The starting design is a nanobody, a single-domain antibody fragment of 112 residues, and the model can't settle on how it sits. It finds no placement it trusts, so nothing can be said about which starting residues touch what. The target is a DUF3253 domain-containing protein from a Planctomycetota bacterium. Everything here, binding outcomes included, is computed from predicted structures, and nothing has been measured in a lab.

Target sequence: MEHESASNNDIRDEIFRLLMGMKPGESICPSDVARGFGSKWRQLMTHVREVVTDMARDGAIEVTLRGELIDVEEVDLESIRGPLRIRLAQKPSDSH
Starting nanobody: EVQLVESGGGLVQAGGSLRLSCVASGITIDDSLLAWYRQPPGNERDWVATIFKDTIVYADSVKGRFTVSRDNAKNTLYLQMNSLEPEDTATYYCWDQTDGIWGQGTLVTVSS

A model of the two together, with the target as the first chain:
């Protein structure tokens, strides 16, 4: 069984699995996601960040730094120093 | 195209039970992160429960009273609501987190 190769869907599913075990508004870091795929998780970090970017772009999740939302269209997540966090999108209403 | 259609709402007395349905098209419900939310009159939507694959998580306010289940053959998500209280009065929505899609909602009114 191949454990070091992960598809976009596998990473998305792991993100959702981790986040649904949390209270609304609680968050994880990108490395928590990668660790779900085994001991060589560091090799997945670029792929994880790409999937995170796509999911945030689609409105499924939010990325924060020190509690402030990151606009993934304006900021490359690989360029950020500090503790990035991932959470389920907090605005599930029909506003606007 | 993803569509979610809720049904089963209505008027029920406190202590009663009601079962809501959310019929999905355009997705396979056992492969999606789905949730129930509710919007009490004049308030924001509140999270009720989330289901993904084998895992279901409930808000503390509904634990032990509400149960989520699904029927993959009908592509339908259910919310069984027991021991209903007037505070459960709300429009209940099915939410597809994966695609960012809401259903239109079904109204539940719990009378005292």
């Amino acid at each position: 069984m191949e454990h070091e190769s992960a598809s976009n869907n596998d990473i998305r599913d792991e993100i959702f699995r981790l986040l649904m075990g949390m209270k609304p508004g609680e968050s994880i870091c990108p490395s928590d996601v990668a660790r779900g795929f085994g001991s060589k998780w560091r090799q997945l970090m670029t792929h994880v960040r790409e999937v995170v970017t796509d999911m945030a772009r689609d409105g499924a999740i939010e990325v924060t730094l020190r509690g402030e939302l990151i606009d993934v269209e304006e900021v490359d997540l690989e360029s950020i120093r500090g503790p990035l966090r991932i959470r389920l999108a907090q605005k599930p209403s029909d506003s606007h | 195209e993803v569509q979610l259609v809720e049904s089963g709402g209505g008027l029920v007395q406190a202590g009663g039970s009601l079962r809501l349905s959310c019929v999905a098209s355009g997705i396979t419900i056992d492969d999606s992160l789905l949730a129930w939310y509710r919007q009490p009159p004049g308030n924001e939507r509140d999270w009720v429960a989330t289901i993904f694959k084998d895992t279901i998580v409930y808000a503390d306010s509904v634990k032990g009273r509400f149960t989520v289940s699904r029927d993959n053959a009908k592509n339908t998500l259910y919310l069984q609501m027991n021991s209903l209280e007037p505070e459960d009065t709300a429009t209940y929505y099915c939410w597809d987190q994966t695609d960012g899609i809401w259903g239109q909602g079904t109204l539940v009114t719990v009378s005292s």

Residues are counted straight along each chain, not by an antibody numbering scheme. Each round tries one or two substitutions on the best design so far, and a change is carried forward only if the prediction improves.

The first round tries Phe52Tyr + Thr55Met, both in CDR2. With no trusted starting pose, the old contacts of Phe52 and Thr55 are unknown. Predicted affinity stays about level, so the starting design remains the best so far. The variant does get a readable pose: Tyr52 lies against the target's Phe16 and Met20, and Met55 against its Arg17 and Met20. Those contacts look reasonable for a greasy patch, and they don't explain why the prediction fails to move.

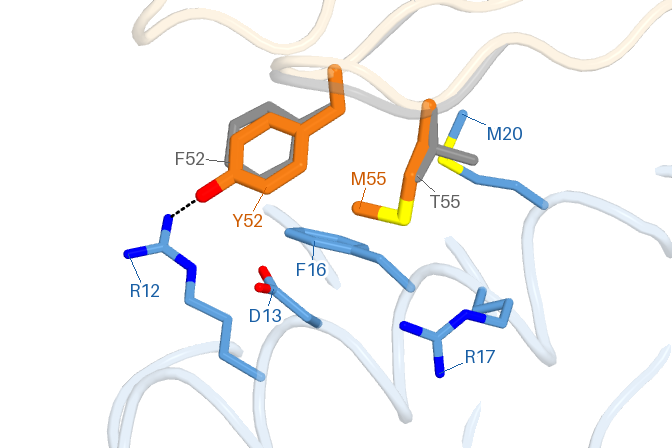
Close-up of Phe52Tyr + Thr55Met, with the old side chains in gray, the new ones in orange and the target's Arg12, Asp13, Phe16, Arg17 and Met20 in blue. The close-ups each come from a single predicted structure, whose polar contacts are dashed; the text follows the consensus of the predictions, so the two can differ.

Next comes Asp31Gly in CDR1, again from the starting design, so what Asp31 touched is unknown. The substitution removes a negative charge and the whole side chain. It is expected neither to help nor to hurt, and the starting design stays in place. The variant has no trustworthy pose either, so the contacts offer no explanation.

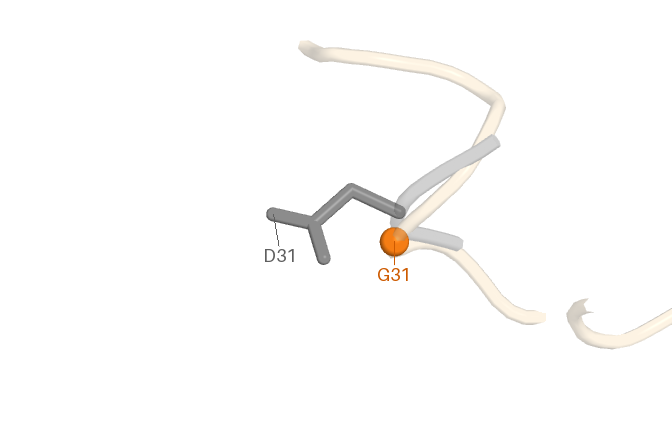
Close-up of Asp31Gly, where no target residue is close enough to be drawn.

Position 52 comes up again with Phe52Trp, which swaps one aromatic side chain for a larger one. The contacts of the old Phe52 are still unknown. This time predicted binding is stronger, and Phe52Trp is carried forward. Trp52 now rests against the target's Asp13, Phe16 and Met20, all helical residues. A likely reason is size: the broad, mostly nonpolar ring system can cover more of this surface than the smaller aromatics can.

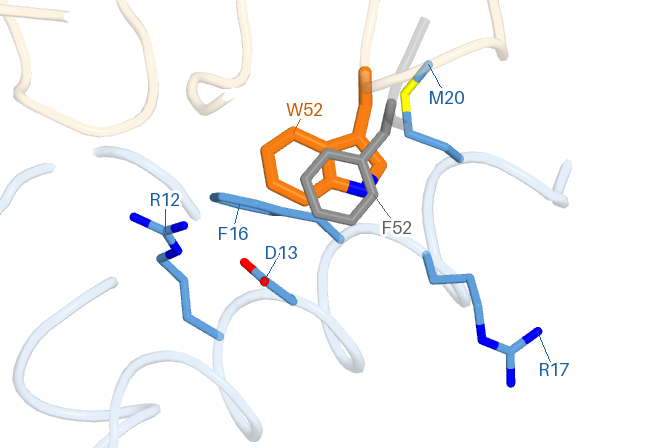
Close-up of Phe52Trp beside the target's Arg12, Asp13, Phe16, Arg17 and Met20.

With a readable pose in hand, the next round tries Leu33Pro + Gly100Leu. Leu33, in CDR1, sits against the target's Phe16 and Met20, while Gly100, in CDR3, just reaches Asp58. The pair is expected to be a weaker binder, so the best design so far is unchanged. Neither new residue has a contact that can be read with confidence. Proline restricts the backbone and could disturb CDR1, but the two changes came together and the blame can't be divided.

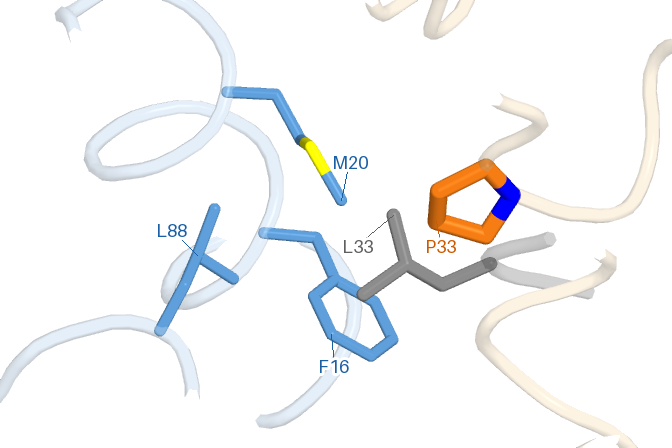
Close-up of Leu33Pro near the target's Phe16, Met20 and Leu88.

Ile51Thr is a CDR2 substitution that trades a greasy side chain for a smaller, more polar one. Ile51 makes only slight contact with the target's Met20. Predicted affinity holds about steady, and the best design so far stays. Thr51 keeps the same light touch on Met20. Elsewhere, the binder's Asp31 loses its salt bridge with the target's Arg12 and its uneasy closeness to Asp13, and Thr98 comes away from Arg12. Position 51 probably sits too near the edge for its polarity to matter much.

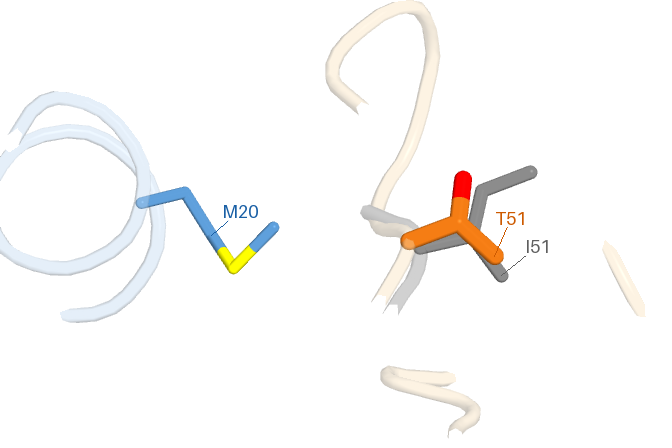
Close-up of Ile51Thr next to the target's Met20.

Gln97Leu moves to CDR3. Gln97 hydrogen-bonds to the backbone of the target's Ala60 and Ala89 and also rests against Ala60. With leucine there, predicted binding is weaker, and the substitution is dropped. No confident contacts remain for Leu97. The likely reason is lost polarity: leucine is close to glutamine in size, but its side chain can't hydrogen-bond to the backbone.

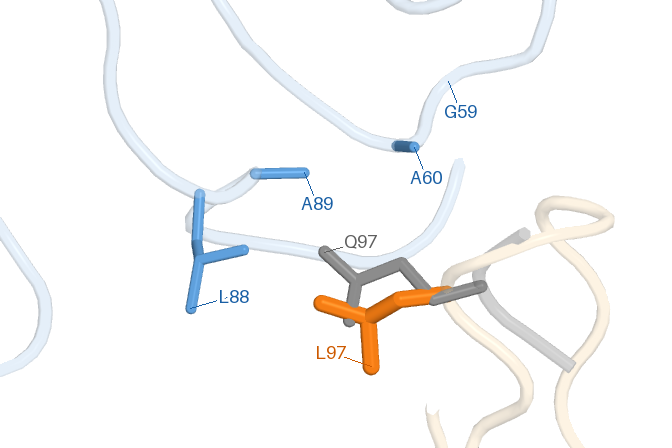
Close-up of Gln97Leu near the target's Gly59, Ala60, Leu88 and Ala89.

Ile51Met returns to the CDR2 position that just grazes the target's Met20, now with a longer, flexible, still greasy side chain. The model sees no real difference in affinity, so the best design so far stands. Met51 touches Met20 as lightly as isoleucine did, while the binder's Thr98 loses its contacts with Arg12 and Phe16. As with threonine, a marginal contact seems to leave little to gain or lose.

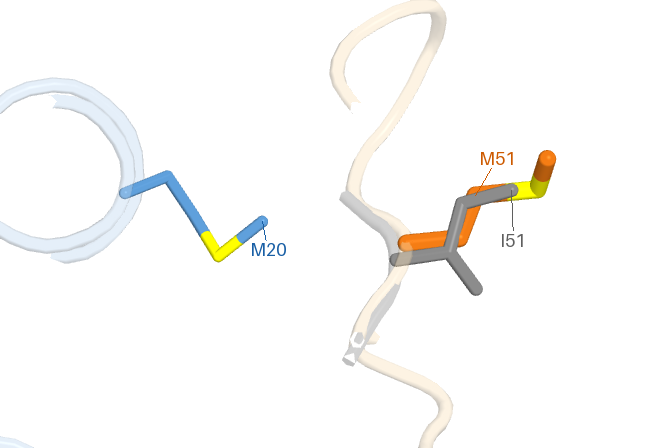
Close-up of Ile51Met next to the target's Met20.

Gln97Phe puts an aromatic ring where Gln97 hydrogen-bonds to the backbone of Ala60 and Ala89 and lies against Ala60. The substitution is expected to hurt, and glutamine stays. The model gives no dependable contacts for Phe97. Like leucine, phenylalanine has no polar group on its side chain to replace those hydrogen bonds, which is the simplest reading of the result.

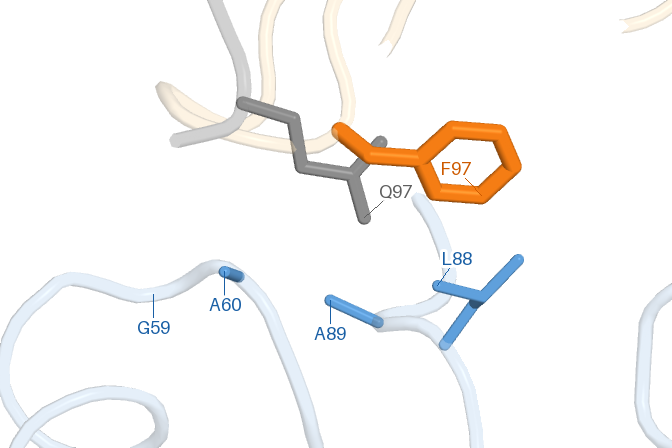
Close-up of Gln97Phe near the target's Gly59, Ala60, Leu88 and Ala89.

The next round pairs Leu33Asp + Thr55Asn. Leu33 sits against the target's Phe16 and Met20, and Thr55, in CDR2, also rests on Met20. Predicted affinity falls sharply, and neither change is kept. The confident pose is gone, and both sets of contacts go with it. A charged aspartate suits a greasy patch badly, so it is a plausible culprit, though this round can't separate it from Thr55Asn.

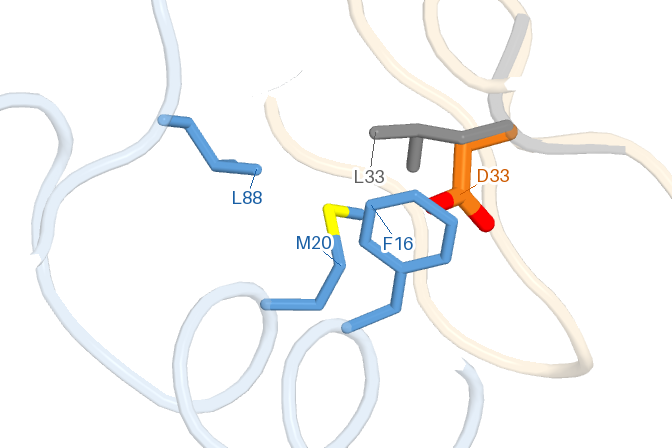
Close-up of Leu33Asp, laid onto the earlier design's pose, near the target's Phe16, Met20 and Leu88.

Thr50Val + Trp52Ile changes two CDR2 neighbors. Thr50 touches the target's Met20, and Trp52 covers Asp13, Phe16 and Met20. The double variant is expected to be a far weaker binder, so the best design so far keeps both original residues. No reliable contacts can be read at either position. Isoleucine has much less surface than tryptophan, which may matter here, but the valine changed at the same time.

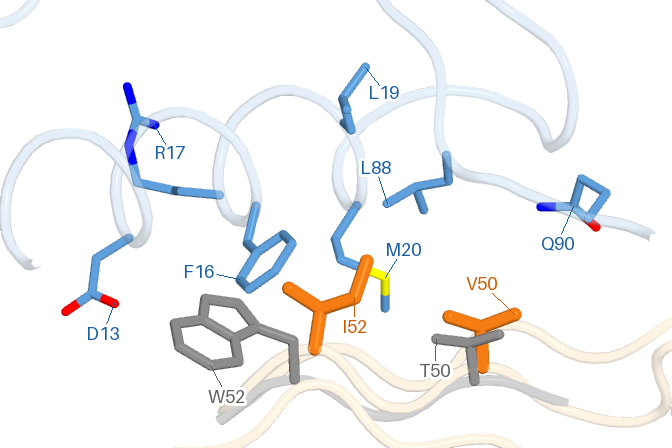
Close-up of Trp52Ile + Thr50Val, laid onto the earlier design's pose, near the target's Asp13, Phe16, Arg17, Leu19, Met20, Leu88 and Gln90.

Leu33Ser tests CDR1 position 33 on its own. The leucine it replaces lies against Phe16 and Met20 of the target. Predicted binding is far weaker, and Leu33 stays. The variant is left without a trusted pose. Serine is small and polar, so it probably can't fill the space against two greasy side chains, and here no second substitution clouds the picture.

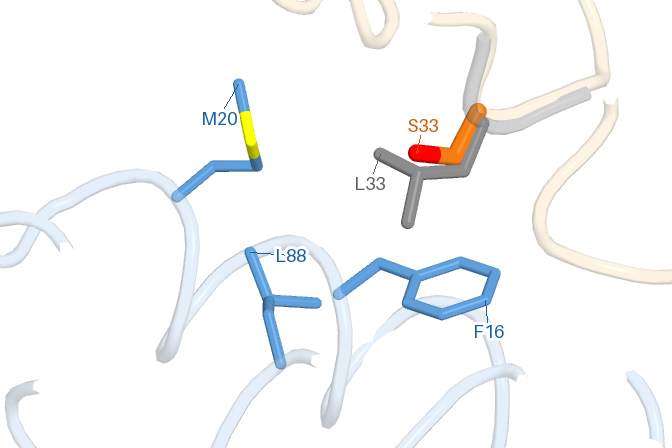
Close-up of Leu33Ser, laid onto the earlier design's pose, near the target's Phe16, Met20 and Leu88.

Asp31Tyr + Gln97Ile joins CDR1 and CDR3. Asp31 forms a salt bridge with the target's Arg12 but also sits near the like-charged Asp13. Gln97 makes its hydrogen bonds to the backbone of Ala60 and Ala89 and rests against Ala60. The pair is expected to hurt badly, and the best design so far is untouched. Neither new side chain has a contact worth trusting. Isoleucine, like leucine and phenylalanine, can't replace the hydrogen bonds, but how much Asp31Tyr adds to the loss is unknown.

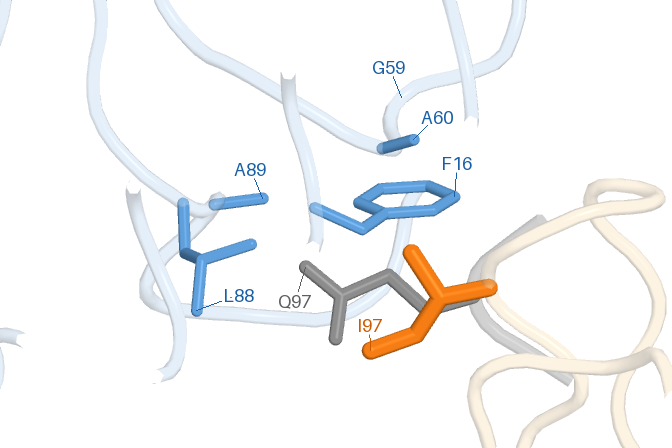
Close-up of Gln97Ile near the target's Phe16, Gly59, Ala60, Leu88 and Ala89.

Leu33Phe + Thr50Ala keeps position 33 greasy but makes it bulkier, and trims position 50. Leu33 rests against Phe16 and Met20, and Thr50 against Met20. Predicted affinity drops a long way, so both substitutions are set aside. The pose is no longer dependable. Phenylalanine may be too large for the space leucine fills, or the smaller Ala50 may give up needed contact. The round doesn't say which.

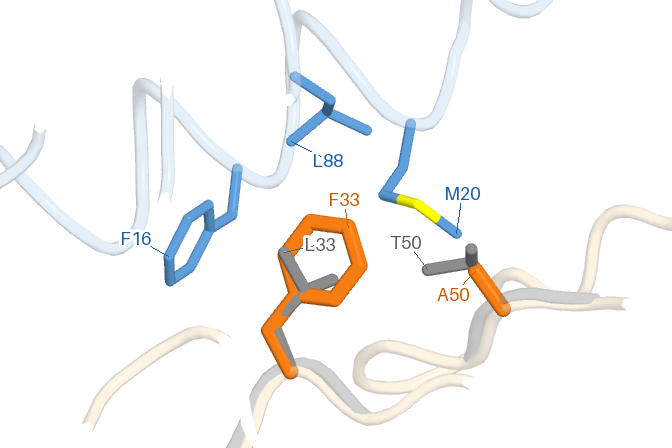
Close-up of Leu33Phe + Thr50Ala, laid onto the earlier design's pose, near the target's Phe16, Met20 and Leu88.

Trp52Gln + Trp95Phe alters two tryptophans at once. Trp52 covers Asp13, Phe16 and Met20, while Trp95, in CDR3, lies against the target's Pro92. The model expects a much weaker binder, and both tryptophans remain. No confident contacts survive at either site. Glutamine gives up the aromatic surface at position 52, a likely problem against Phe16 and Met20, but the share owed to Trp95Phe can't be told.

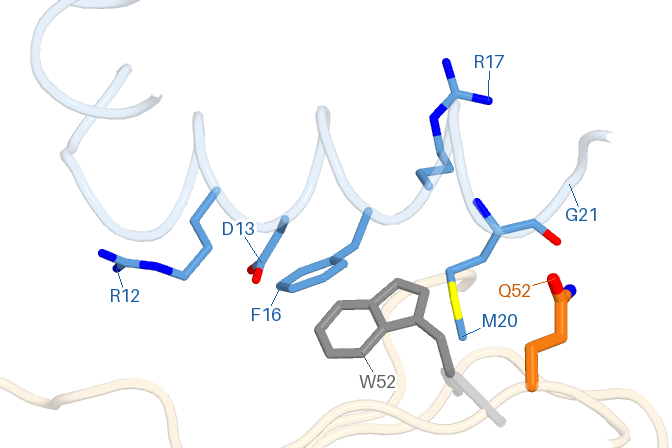
Close-up of Trp52Gln near the target's Arg12, Asp13, Phe16, Arg17, Met20 and Gly21.

Val57Leu + Gln97Tyr enlarges one side chain in CDR2 and one in CDR3. Val57 touches the target's Pro24, and Gln97 has its backbone hydrogen bonds to Ala60 and Ala89 plus contact with Ala60. Together they are expected to help, and both are carried forward. Leu57 now rests on Met20. Tyr97 reaches Phe16, Ala60 and Leu88 and keeps a hydrogen bond to the backbone of Ala89. The Asp31 salt bridge with Arg12 disappears, as does the contact between Thr98 and Phe16. Tyrosine plausibly works because it is both aromatic and polar, though Val57Leu may deserve some of the credit.

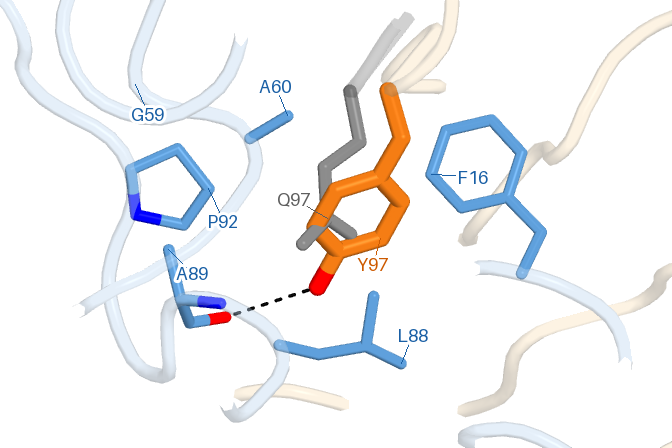
Close-up of Gln97Tyr near the target's Phe16, Gly59, Ala60, Leu88, Ala89 and Pro92.

Trp52Ile now appears alone, on the updated best design. Trp52 still covers Asp13, Phe16 and Met20. Predicted binding is far weaker, and the tryptophan stays. The model loses its confident pose. The loss of broad aromatic surface is the likely cause, and no partner change is needed to produce a large drop.

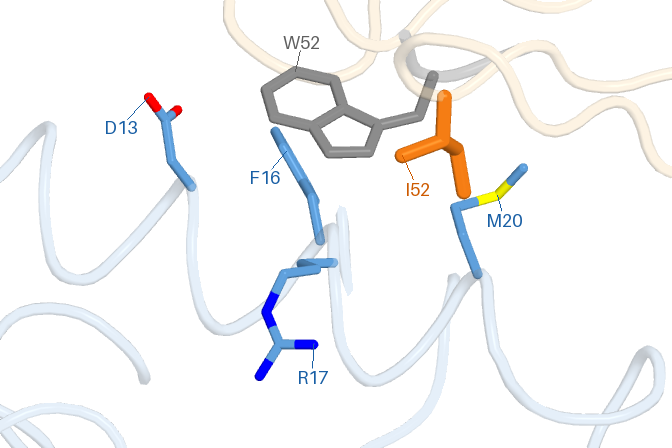
Close-up of Trp52Ile, laid onto the earlier design's pose, near the target's Asp13, Phe16, Arg17 and Met20.

Gly100Asp adds a negative charge in CDR3, where Gly100 comes just within reach of the target's Asp58. The substitution is expected to hurt a great deal, and glycine is retained. Asp100 has no contact that can be trusted. Charge offers a simple explanation, since two aspartates close together should repel each other.

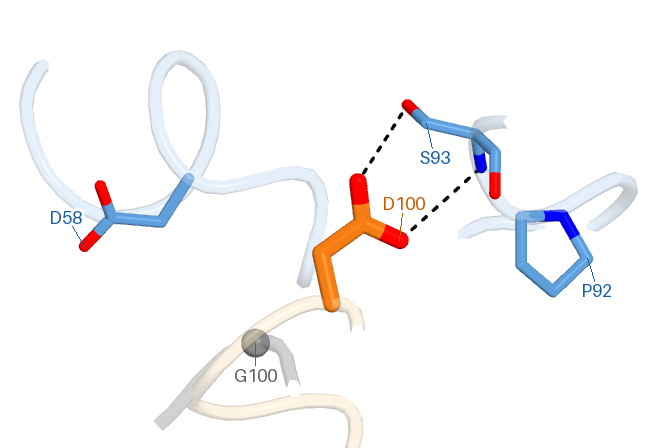
Close-up of Gly100Asp near the target's Asp58, Pro92 and Ser93.

Gly100Ile puts a branched, greasy side chain at the same spot, where glycine makes only slight contact with Asp58. Predicted affinity rises by a large margin, and Gly100Ile is carried forward. Ile100 now lies against both Asp58 and Ala60. The probable gain is added nonpolar surface where glycine had no side chain to offer, without the charge that aspartate brought.

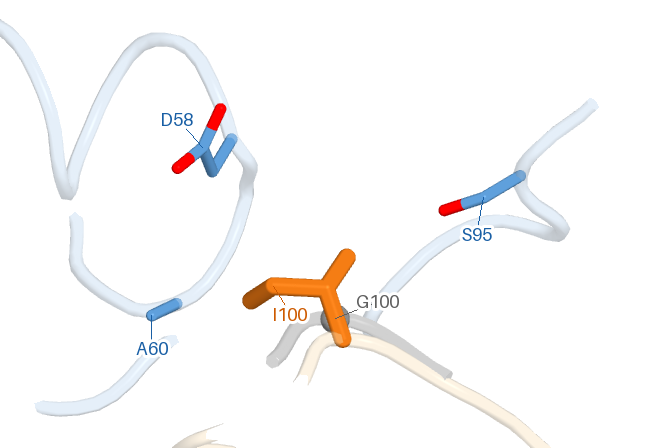
Close-up of Gly100Ile near the target's Asp58, Ala60 and Ser95.

Ile51Val + Trp95Gln makes a small trim in CDR2 and a drastic swap in CDR3. Ile51 grazes Met20, and Trp95 rests against Pro92. The pair is expected to be a far weaker binder, so neither is kept. Both positions lose any readable contact. Position 51 tolerated other changes, which points toward the loss of the aromatic Trp95, but the two were never tested apart on this design.

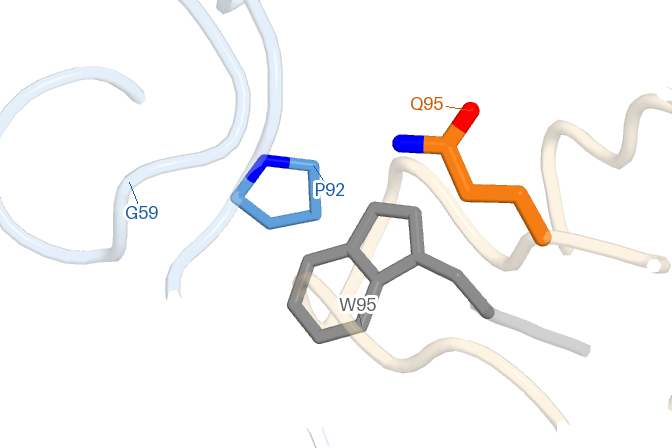
Close-up of Trp95Gln near the target's Gly59 and Pro92.

The best design overall is therefore the starting nanobody with Phe52Trp, Val57Leu, Gln97Tyr and Gly100Ile. It is predicted to bind far more strongly than the start, and the model now places it with confidence.

Final nanobody: EVQLVESGGGLVQAGGSLRLSCVASGITIDDSLLAWYRQPPGNERDWVATIWKDTILYADSVKGRFTVSRDNAKNTLYLQMNSLEPEDTATYYCWDYTDIIWGQGTLVTVSS

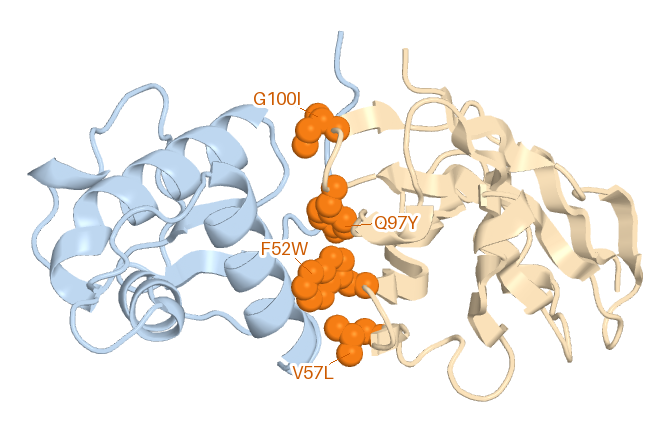
The whole final complex, with the target in pale blue, the binder in pale orange and the side chains that differ from the start as orange spheres.

So what does this target want from a binder? The predictions favor a greasy, well-filled surface over its Phe16 and Met20. Leucine at 33 is the safest choice there: serine alone costs a lot, and proline, aspartate and phenylalanine each fail alongside another change. Position 52 wants a large aromatic, with tryptophan predicted to beat phenylalanine, and isoleucine a poor substitute. Thr50, Thr55 and Leu57 also touch Met20, but none of them was tested alone, so their individual worth is open.

Position 97 needs a side chain that can hydrogen-bond to the backbone near Ala89. Glutamine does this, and tyrosine does it while adding aromatic contact, whereas leucine and phenylalanine fall short. At position 100, next to Asp58 and Ala60, isoleucine is strongly favored and a negative charge is best avoided. Leucine failed there only in company with Leu33Pro, so it isn't ruled out.

Around the target's Pro92, aromatic residues do the work: Trp95, Trp102 and Tyr37. Keeping Trp95 is prudent, though both attempts to replace it came with a second change. The framework also supplies salt bridges, from Glu44 to Lys91 and from Arg45 to Asp94, which no round tested. Position 51 matters less, since threonine and methionine both left the prediction flat. The salt bridge from Asp31 to Arg12 looks dispensable too, as it vanished in a round that improved the prediction.